Substitutions in a nanobody against a bacterial methyl-accepting chemotaxis protein

Target, a methyl-accepting chemotaxis protein (possibly a single domain): MHAVEALNQQAEKVEEIISLVSDIAEQTNLLTLNASIEAARAGEHGKGFAVVADEVRKLADESSKAVQGVRDLIQNIQSEVGNVVSNIESQVKAASDDLPKRRKQAKCLQLWKVLFK

Starting nanobody, numbered sequentially along the chain: DVQLVESGGGLVQPGGSLRLSCAASGRTISTDVVGWFRQAPGKEREFVVAIGSRGITKDAVSLEGRFTISRDNAKNTVYLQINSLRPEDTAVYYCASVDLEKYGGGLTIDSFVYWGQGTLVTVSS

Backbone model:
Amino acid sequence: MHAVEALNQQAEKVEEIISLVSDIAEQTNLLTLNASIEAARAGEHGKGFAVVADEVRKLADESSKAVQGVRDLIQNIQSEVGNVVSNIESQVKAASDDLPKRRKQAKCLQLWKVLFK
Amino acid sequence: DVQLVESGGGLVQPGGSLRLSCAASGRTISTDVVGWFRQAPGKEREFVVAIGSRGITKDAVSLEGRFTISRDNAKNTVYLQINSLRPEDTAVYYCASVDLEKYGGGLTIDSFVYWGQGTLVTVSS
């Protein structure tokens, strides 16, 4: 089950990247809040700054939405992998009364469940 | 039905410190953007500091880092620590929160839809 372990490690790396981008998006969003307040206080002198702040705000919003979309996809993939592991485990359990050799496969599948949880 | 209640205001001497609390009910604010604002007598309300749902914070540029926001999600409460208090910090302090489900991650001052009634901080000379 080396491939199962590698898949779990890749999913964890993707989650770390999602978290980093989410933090950057929140940081950007709060920065543009501050910028929009300061631009309003500057009046005529702040109009160009206000336009830039609004464009950056839109990018932060788009980034947040894109990251949530990626997170949803990763969660769906993890759920489907879990279903596949469950189905294999059920097949191994059904055969375990007749064939002691299948106990090695069950132990490999239990390792997957530990790692993927 | 949503309430934000500020507390911890009072009279303090210059150079002192004060910690304000903003307790929420009727809504969980752990995933909100929460901000502190203040209004001094005869002046417009101004932004002080905000905290995002992931814990990122941002203060107003002019405040020189003397104001620190924190959150206790178990108590559904946000705090404002004010250090090195000056007479010009005398104001009514308000907390406010954003309903992120309505505003999609983009923020302006108009995004703050829930407001407390305020707590008075007086710094005597």

Every structure and binding outcome here is computed, and none is measured.

Trial 1. The binder variant carrying Arg54Ile and Gly106Leu has a predicted affinity far below that of the running best, which is still the starting design. Arg54, in CDR2, forms a salt bridge with target Asp23 and hydrogen bonds with target Ser19, and an isoleucine side chain can do neither. Gly106, in CDR3, only grazes the target. The variant has no reliable pose, so lost polar contacts are a plausible but unconfirmed cause.

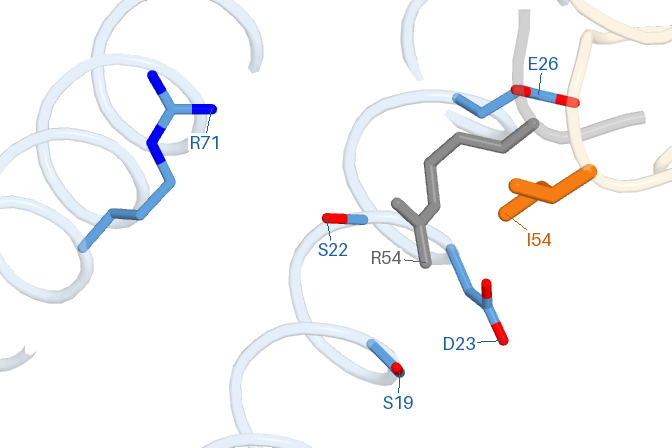
Arg54Ile beside target Ser19, Ser22, Asp23, Glu26 and Arg71, with the old side chain gray, the new one orange and target residues blue. In every panel, a dashed line is a polar contact in that particular model; a bond that most other predictions lack is treated as absent in the text.

Trial 2. Ser53Asp, Ile56Met and Leu107Thr are tried together, and modelled binding drops. In the running best, Ser53 hydrogen bonds to target Glu26, Ile56 lies against target Glu26, Gln27 and Leu30, and Leu107 rests on target Asn29. The variant cannot be placed with confidence. An aspartate beside Glu26 may bring charge repulsion, though the other substitutions could also contribute.

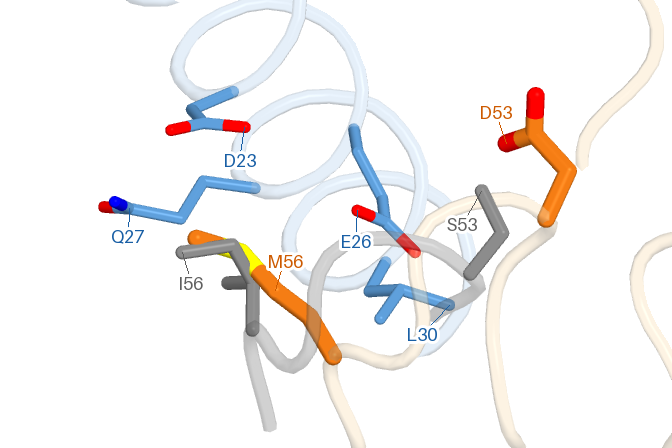
Ile56Met and Ser53Asp with target Asp23, Glu26, Gln27 and Leu30.

Trial 3. With Asp59Arg, Gly106Ala and Ile109Pro, the predicted association improves. All three positions previously made only glancing contact. Now Arg59 in CDR2 has a backbone hydrogen bond with target Asn34, Ala106 packs against target Asp54 and forms a backbone hydrogen bond with it, and Pro109 sits on target Leu33 and Ile37. Alanine and proline restrict the backbone, so they may help hold CDR3 against the target's helices. All three substitutions are carried forward.

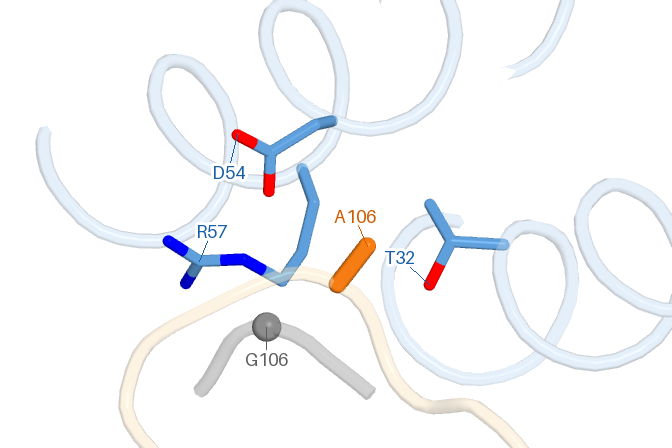
Gly106Ala with target Thr32, Asp54 and Arg57, the old binder laid onto the new pose.

Trial 4. Relative to the running best, Lys58Thr and Leu107Ser make the predicted interaction stronger. Thr58 gives up lysine's contact with target Gln27, keeps target Leu30 and adds a hydrogen bond to target Asn34, suiting a spot with both greasy and polar neighbors. Ser107 sheds leucine's packing on target Asn29, Leu30 and Leu33, retains a backbone hydrogen bond with target Ser36 and meets target Arg57. Binder Ala106 trades its packing on target Asp54 for contacts with Asn29 and Leu33, suggesting that the smaller neighbor lets the loop resettle. Both substitutions are kept.

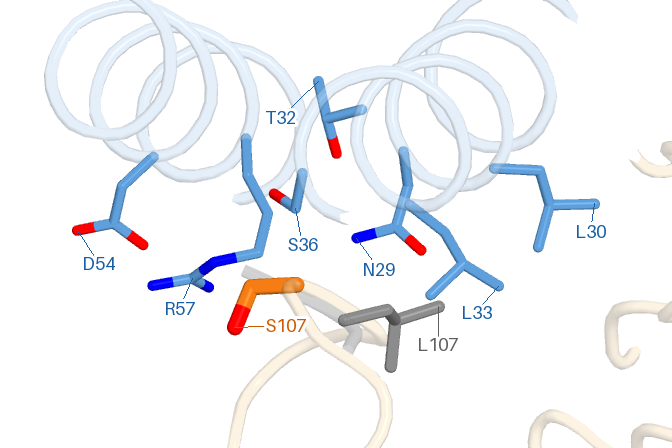
Leu107Ser among target Asn29, Leu30, Thr32, Leu33, Ser36, Asp54 and Arg57.

Trial 5. The Ser53Gly, Ile56Val and Thr108Val variant has a lower computed affinity than the running best. Gly53 lacks the hydroxyl that bonded to target Glu26, and the shorter Val56 no longer reaches target Asp23. Val108 packs against target Leu33 and Ser36, which threonine only brushed, but binder Ala106 loses its contacts with Asn29 and Leu33, and binder Ser107 its bond with Ser36. The added packing apparently fails to repay these losses.

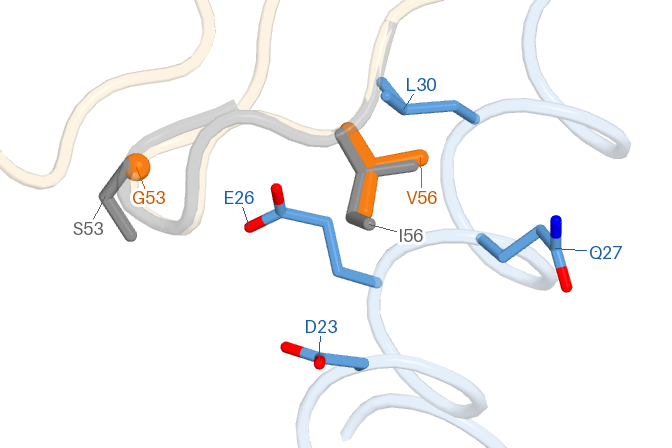
Ile56Val and Ser53Gly with target Asp23, Glu26, Gln27 and Leu30.

Trial 6. For the variant with Arg54Lys and Tyr103Phe, predicted affinity decreases sharply. Lys54 preserves the salt bridge to target Asp23 but loses the hydrogen bonds to target Ser19, which suggests that arginine's broad guanidinium group offers more than charge. In CDR3, Phe103 loses the backbone hydrogen bond that tyrosine had with target Arg57, and binder Ala106 lets go of target Asn29 and Leu33. Either of these conservative substitutions could be costly.

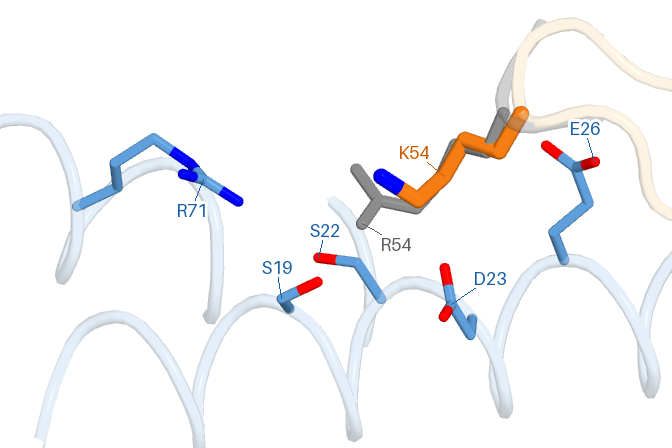
Arg54Lys with target Ser19, Ser22, Asp23, Glu26 and Arg71.

Trial 7. Ala50Tyr, Ser53Gly and Gly105Leu are tried, and modelled binding falls steeply. Both larger residues add contacts: Tyr50 in CDR2 with target Leu30 and Leu33, and Leu105 in CDR3 with target Asn29, Asp61 and Ser64. Meanwhile Gly53 forfeits the side-chain bond to target Glu26, and binder framework residues Phe47 and Val61 lose target Leu33 and Asn34, respectively. The tyrosine may crowd out existing packing, but its effect is not isolated.

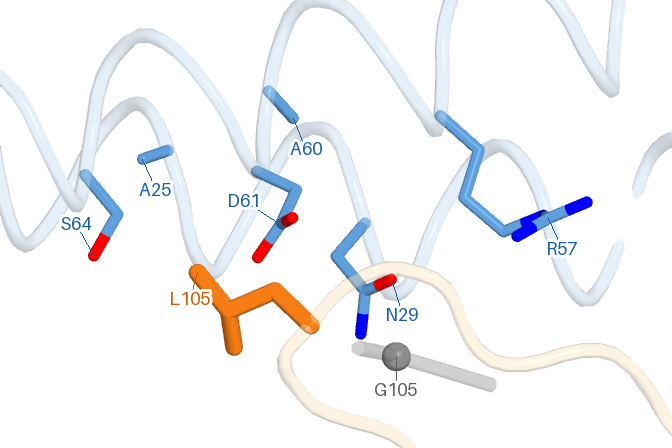
Gly105Leu with target Ala25, Asn29, Arg57, Ala60, Asp61 and Ser64.

Trial 8. With Ile56Thr, Arg59Pro and Gly104Leu, the predicted association deteriorates greatly. No dependable pose emerges, so only the old contacts offer clues. Threonine has less nonpolar surface for the target patch from Asp23 to Leu30 that Ile56 covers. Proline may distort the backbone where Arg59 bonds with target Asn34, and leucine removes flexibility at Gly104, which only skims the target.

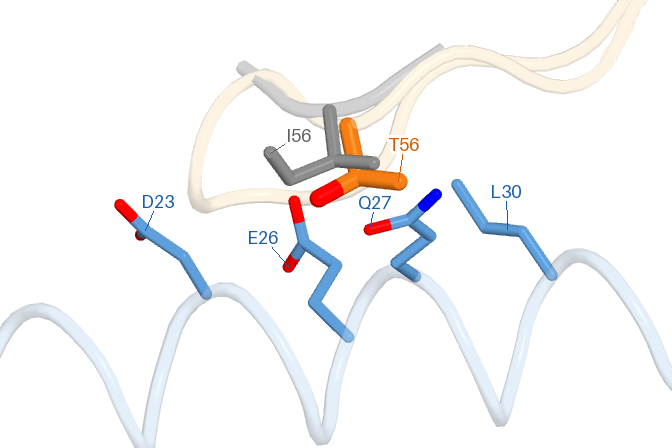
Ile56Thr with target Asp23, Glu26, Gln27 and Leu30, the variant laid onto the earlier design's pose.

Trial 9. Relative to the running best, Gly104Tyr and Thr108Ile make the modelled interaction weaker. Tyr104 finds no lasting partner, while Ile108 packs against target Leu33 and Ser36 and the pose shifts. Binder Ala106 and Ser107 lose the same contacts as in trial 5, which also put a branched hydrophobic residue at 108. The repetition suggests that such packing comes at the expense of the neighboring loop residues.

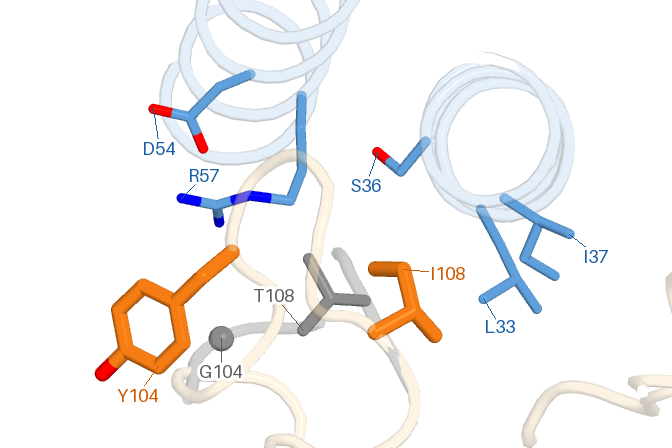
Gly104Tyr and Thr108Ile with target Leu33, Ser36, Ile37, Asp54 and Arg57, the old binder laid onto the new pose.

Trial 10. The predicted affinity of the Ser53Met, Arg54Pro and Ile56Leu variant is far lower than that of the running best. All three original residues form backbone hydrogen bonds with target Glu26. Methionine removes the hydroxyl at 53, while proline removes both the charge and the backbone NH at 54. The pose is unresolved, but disruption of this CDR2 cradle around Glu26 is a reasonable inference.

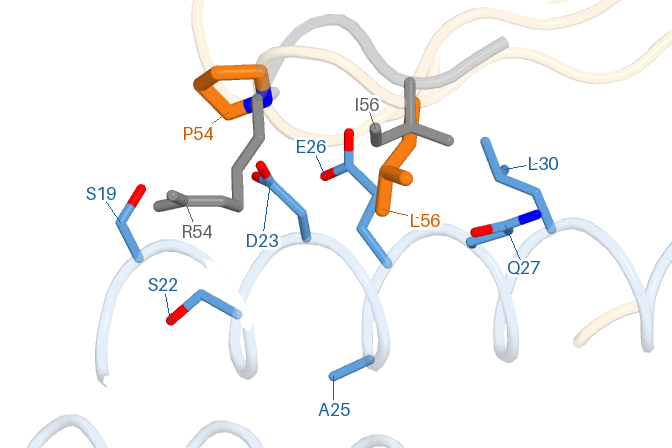
Ile56Leu and Arg54Pro with target Ser19, Ser22, Asp23, Ala25, Glu26, Gln27 and Leu30, the variant laid onto the earlier design's pose.

Trial 11. The variant bearing Val33Met, Gly105Asp and Phe112Leu shows a large decrease in computed affinity. In the running best, Val33 in CDR1 touches target Leu30, and Phe112 in CDR3 rests on target Leu33. Reshaping both may spoil the fit against these leucines, and Asp105 could bring negative charge near target Asp61. Without a trustworthy pose, these possibilities cannot be separated.

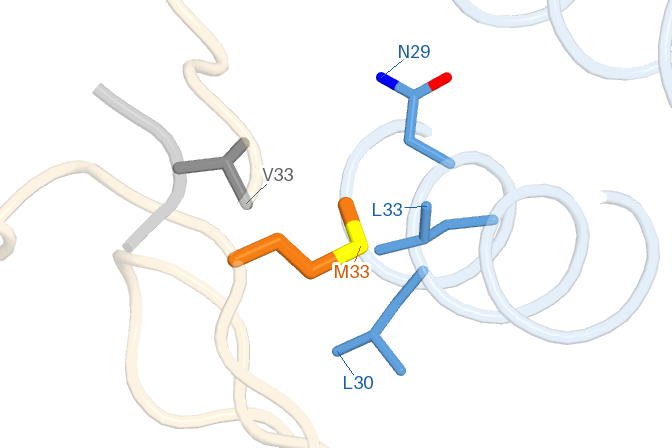
Val33Met with target Asn29, Leu30 and Leu33.

Trial 12. Thr57Gly, Tyr103Val and Gly104Pro are tried, and predicted binding drops a long way, leaving no credible pose. Binder Thr57 and Gly104 have only marginal contacts, while Tyr103 has its backbone hydrogen bond with target Arg57. Glycine loosens CDR2, and valine followed by proline constrains CDR3, so altered loop shapes may matter more here than lost side-chain contacts.

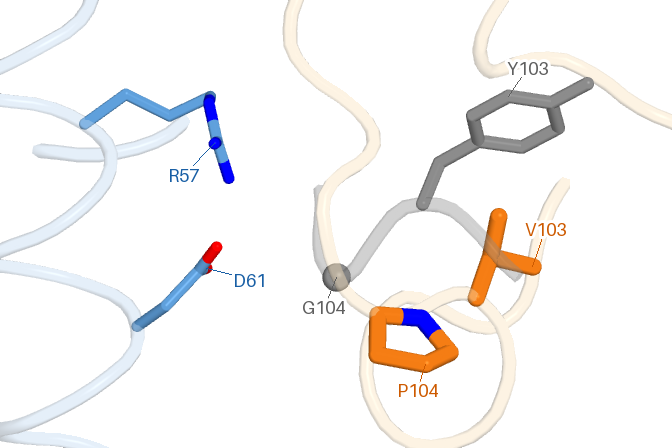
Gly104Pro and Tyr103Val with target Arg57 and Asp61.

Trial 13. With Val33Thr, Ile56Tyr and Gly105Phe, the modelled association improves. Where glycine hardly reached the target, Phe105 lies across Ala25, Asn29, Arg57, Ala60, Asp61 and Ser64. A flat ring plausibly suits this patch of alanines and polar side chains. Tyr56 keeps target Asp23, Glu26 and Gln27 but leaves Leu30, which binder Thr33 now only grazes, and binder Ala106 loses its packing on target Leu33. Phe105 is the likeliest source of the gain, though it is not tested alone. All three substitutions join the running best.

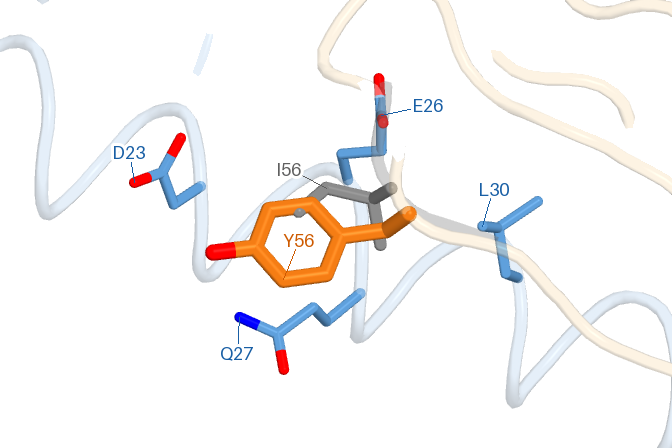
Ile56Tyr with target Asp23, Glu26, Gln27 and Leu30.

Trial 14. Relative to the running best, Arg54Asn, Tyr56Asp and Phe105Tyr make the predicted interaction much weaker. Asn54 replaces the salt bridge to target Asp23 with a hydrogen bond and loses target Ser19. Asp56 holds only target Gln27, and binder Ser53 and Gly55 each lose a bond to target Glu26. Removing a positive charge and adding a negative one probably suits this acidic stretch poorly. Tyr105 also covers less than phenylalanine, missing target Ala25, Ala60 and Asp61.

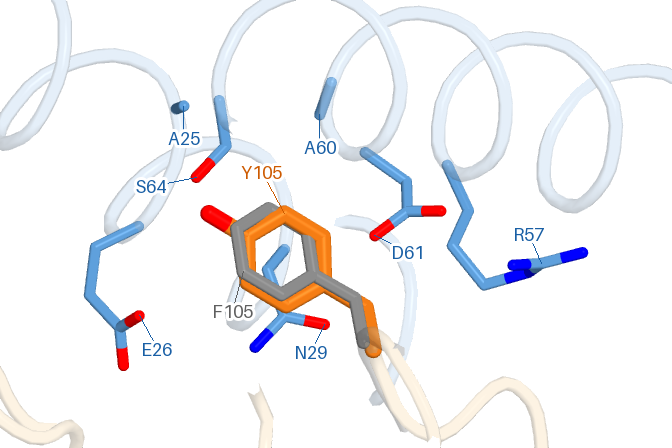
Phe105Tyr with target Ala25, Glu26, Asn29, Arg57, Ala60, Asp61 and Ser64.

Trial 15. The Arg54Phe and Ala106Gly variant's computed affinity is far lower than that of the running best, and its pose is uncertain. Phenylalanine is large, but it cannot reproduce arginine's bonds with target Ser19 and Asp23. Ala106 now touches the target only lightly, so any cost of glycine there may come from a looser loop.

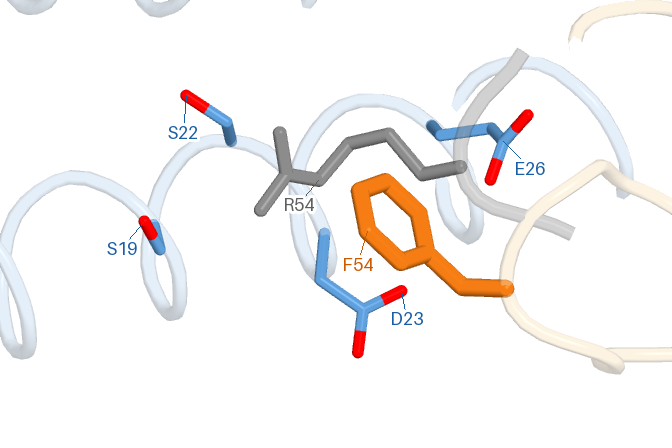
Arg54Phe with target Ser19, Ser22, Asp23 and Glu26.

Trial 16. For the variant with Thr57Ile, Thr58Ile and Phe105Val, predicted affinity decreases greatly. Binder Ile57 loses threonine's faint contact with target Leu30. Ile58 packs against target Leu30, Leu31 and Asn34, but has no hydroxyl to bond with Asn34. Val105 reaches only target Asn29, leaving the rest of the ring's patch. Extra hydrophobic contact at 58 seems unable to offset the lost bond and lost coverage.

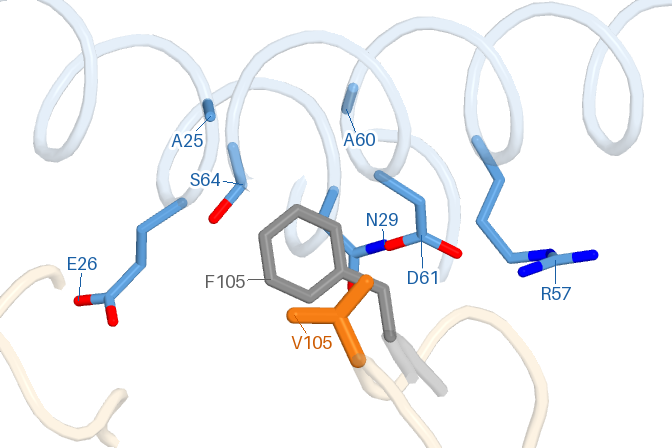
Phe105Val with target Ala25, Glu26, Asn29, Arg57, Ala60, Asp61 and Ser64.

Trial 17. Thr58His, Phe105Gly and Ala106Gly are tried, and modelled binding drops heavily. His58 lies against target Leu30 and Leu31 without threonine's hydrogen bond to Asn34. Gly105 and Gly106 merely skim the target, so the broad contact of Phe105 disappears. Together with binder Gly104, they also form a glycine run that is probably harder to hold in one shape.

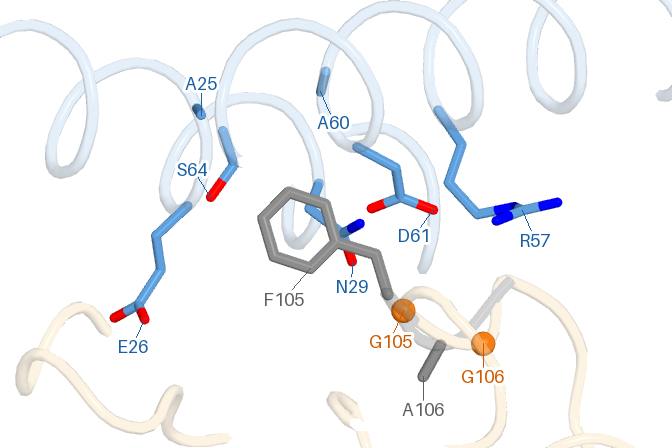
Phe105Gly and Ala106Gly with target Ala25, Glu26, Asn29, Arg57, Ala60, Asp61 and Ser64.

Trial 18. With Thr31Asn and Pro109Tyr, the predicted association holds about level. Binder position 31, in CDR1, has no stable contact before or after. Tyr109 loses proline's packing on target Ile37 and gains nothing in its place. The contacts do not explain why this costs so little, although the proline may simply be dispensable here. The running best stays unchanged.

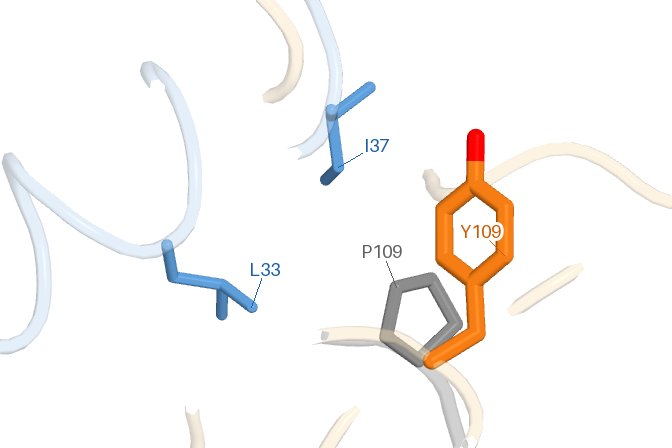
Pro109Tyr with target Leu33 and Ile37.

The best design overall comes from trial 13 and carries Val33Thr, Ile56Tyr, Lys58Thr, Asp59Arg, Gly105Phe, Gly106Ala, Leu107Ser and Ile109Pro. It is predicted to bind far better than the starting nanobody, with moderate confidence in the modelled interface.

Final sequence: DVQLVESGGGLVQPGGSLRLSCAASGRTISTDTVGWFRQAPGKEREFVVAIGSRGYTTRAVSLEGRFTISRDNAKNTVYLQINSLRPEDTAVYYCASVDLEKYGFASTPDSFVYWGQGTLVTVSS

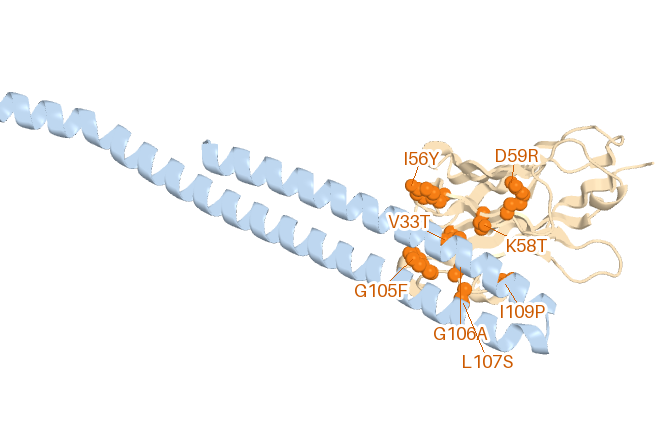
The whole final complex, with the target pale blue, the binder pale orange and side chains that differ from the start as orange spheres.

On this helical target, the predictions favor a CDR2 that cradles target Glu26 with backbone hydrogen bonds from binder positions 53 to 56. They favor a small hydroxyl side chain at 53, arginine at 54 to reach target Ser19 and Asp23, and a sizeable packing residue such as tyrosine or isoleucine at 56. Threonine at 58 serves both target Leu30 and Asn34, with the backbone of binder Arg59 also bonding with Asn34.

In CDR3, they favor phenylalanine at 105, spanning the target patch around Asn29 and Arg57, followed by the small Ala106 and Ser107. Binder Phe47 and Phe112 cover target Leu33, and framework Glu46 and Ser62 pair with target Arg41. Positions 31 and 109 appear more tolerant.

The predictions disfavor replacing binder Ser53 or Arg54, adding acidic residues near target Asp23 and Glu26, changing binder Tyr103 or Gly104, and placing branched hydrophobic residues at 108. Because every trial combines substitutions, these preferences are inferences, firmest where a pattern recurs. Added packing is most promising when it leaves the existing hydrogen bonds in place.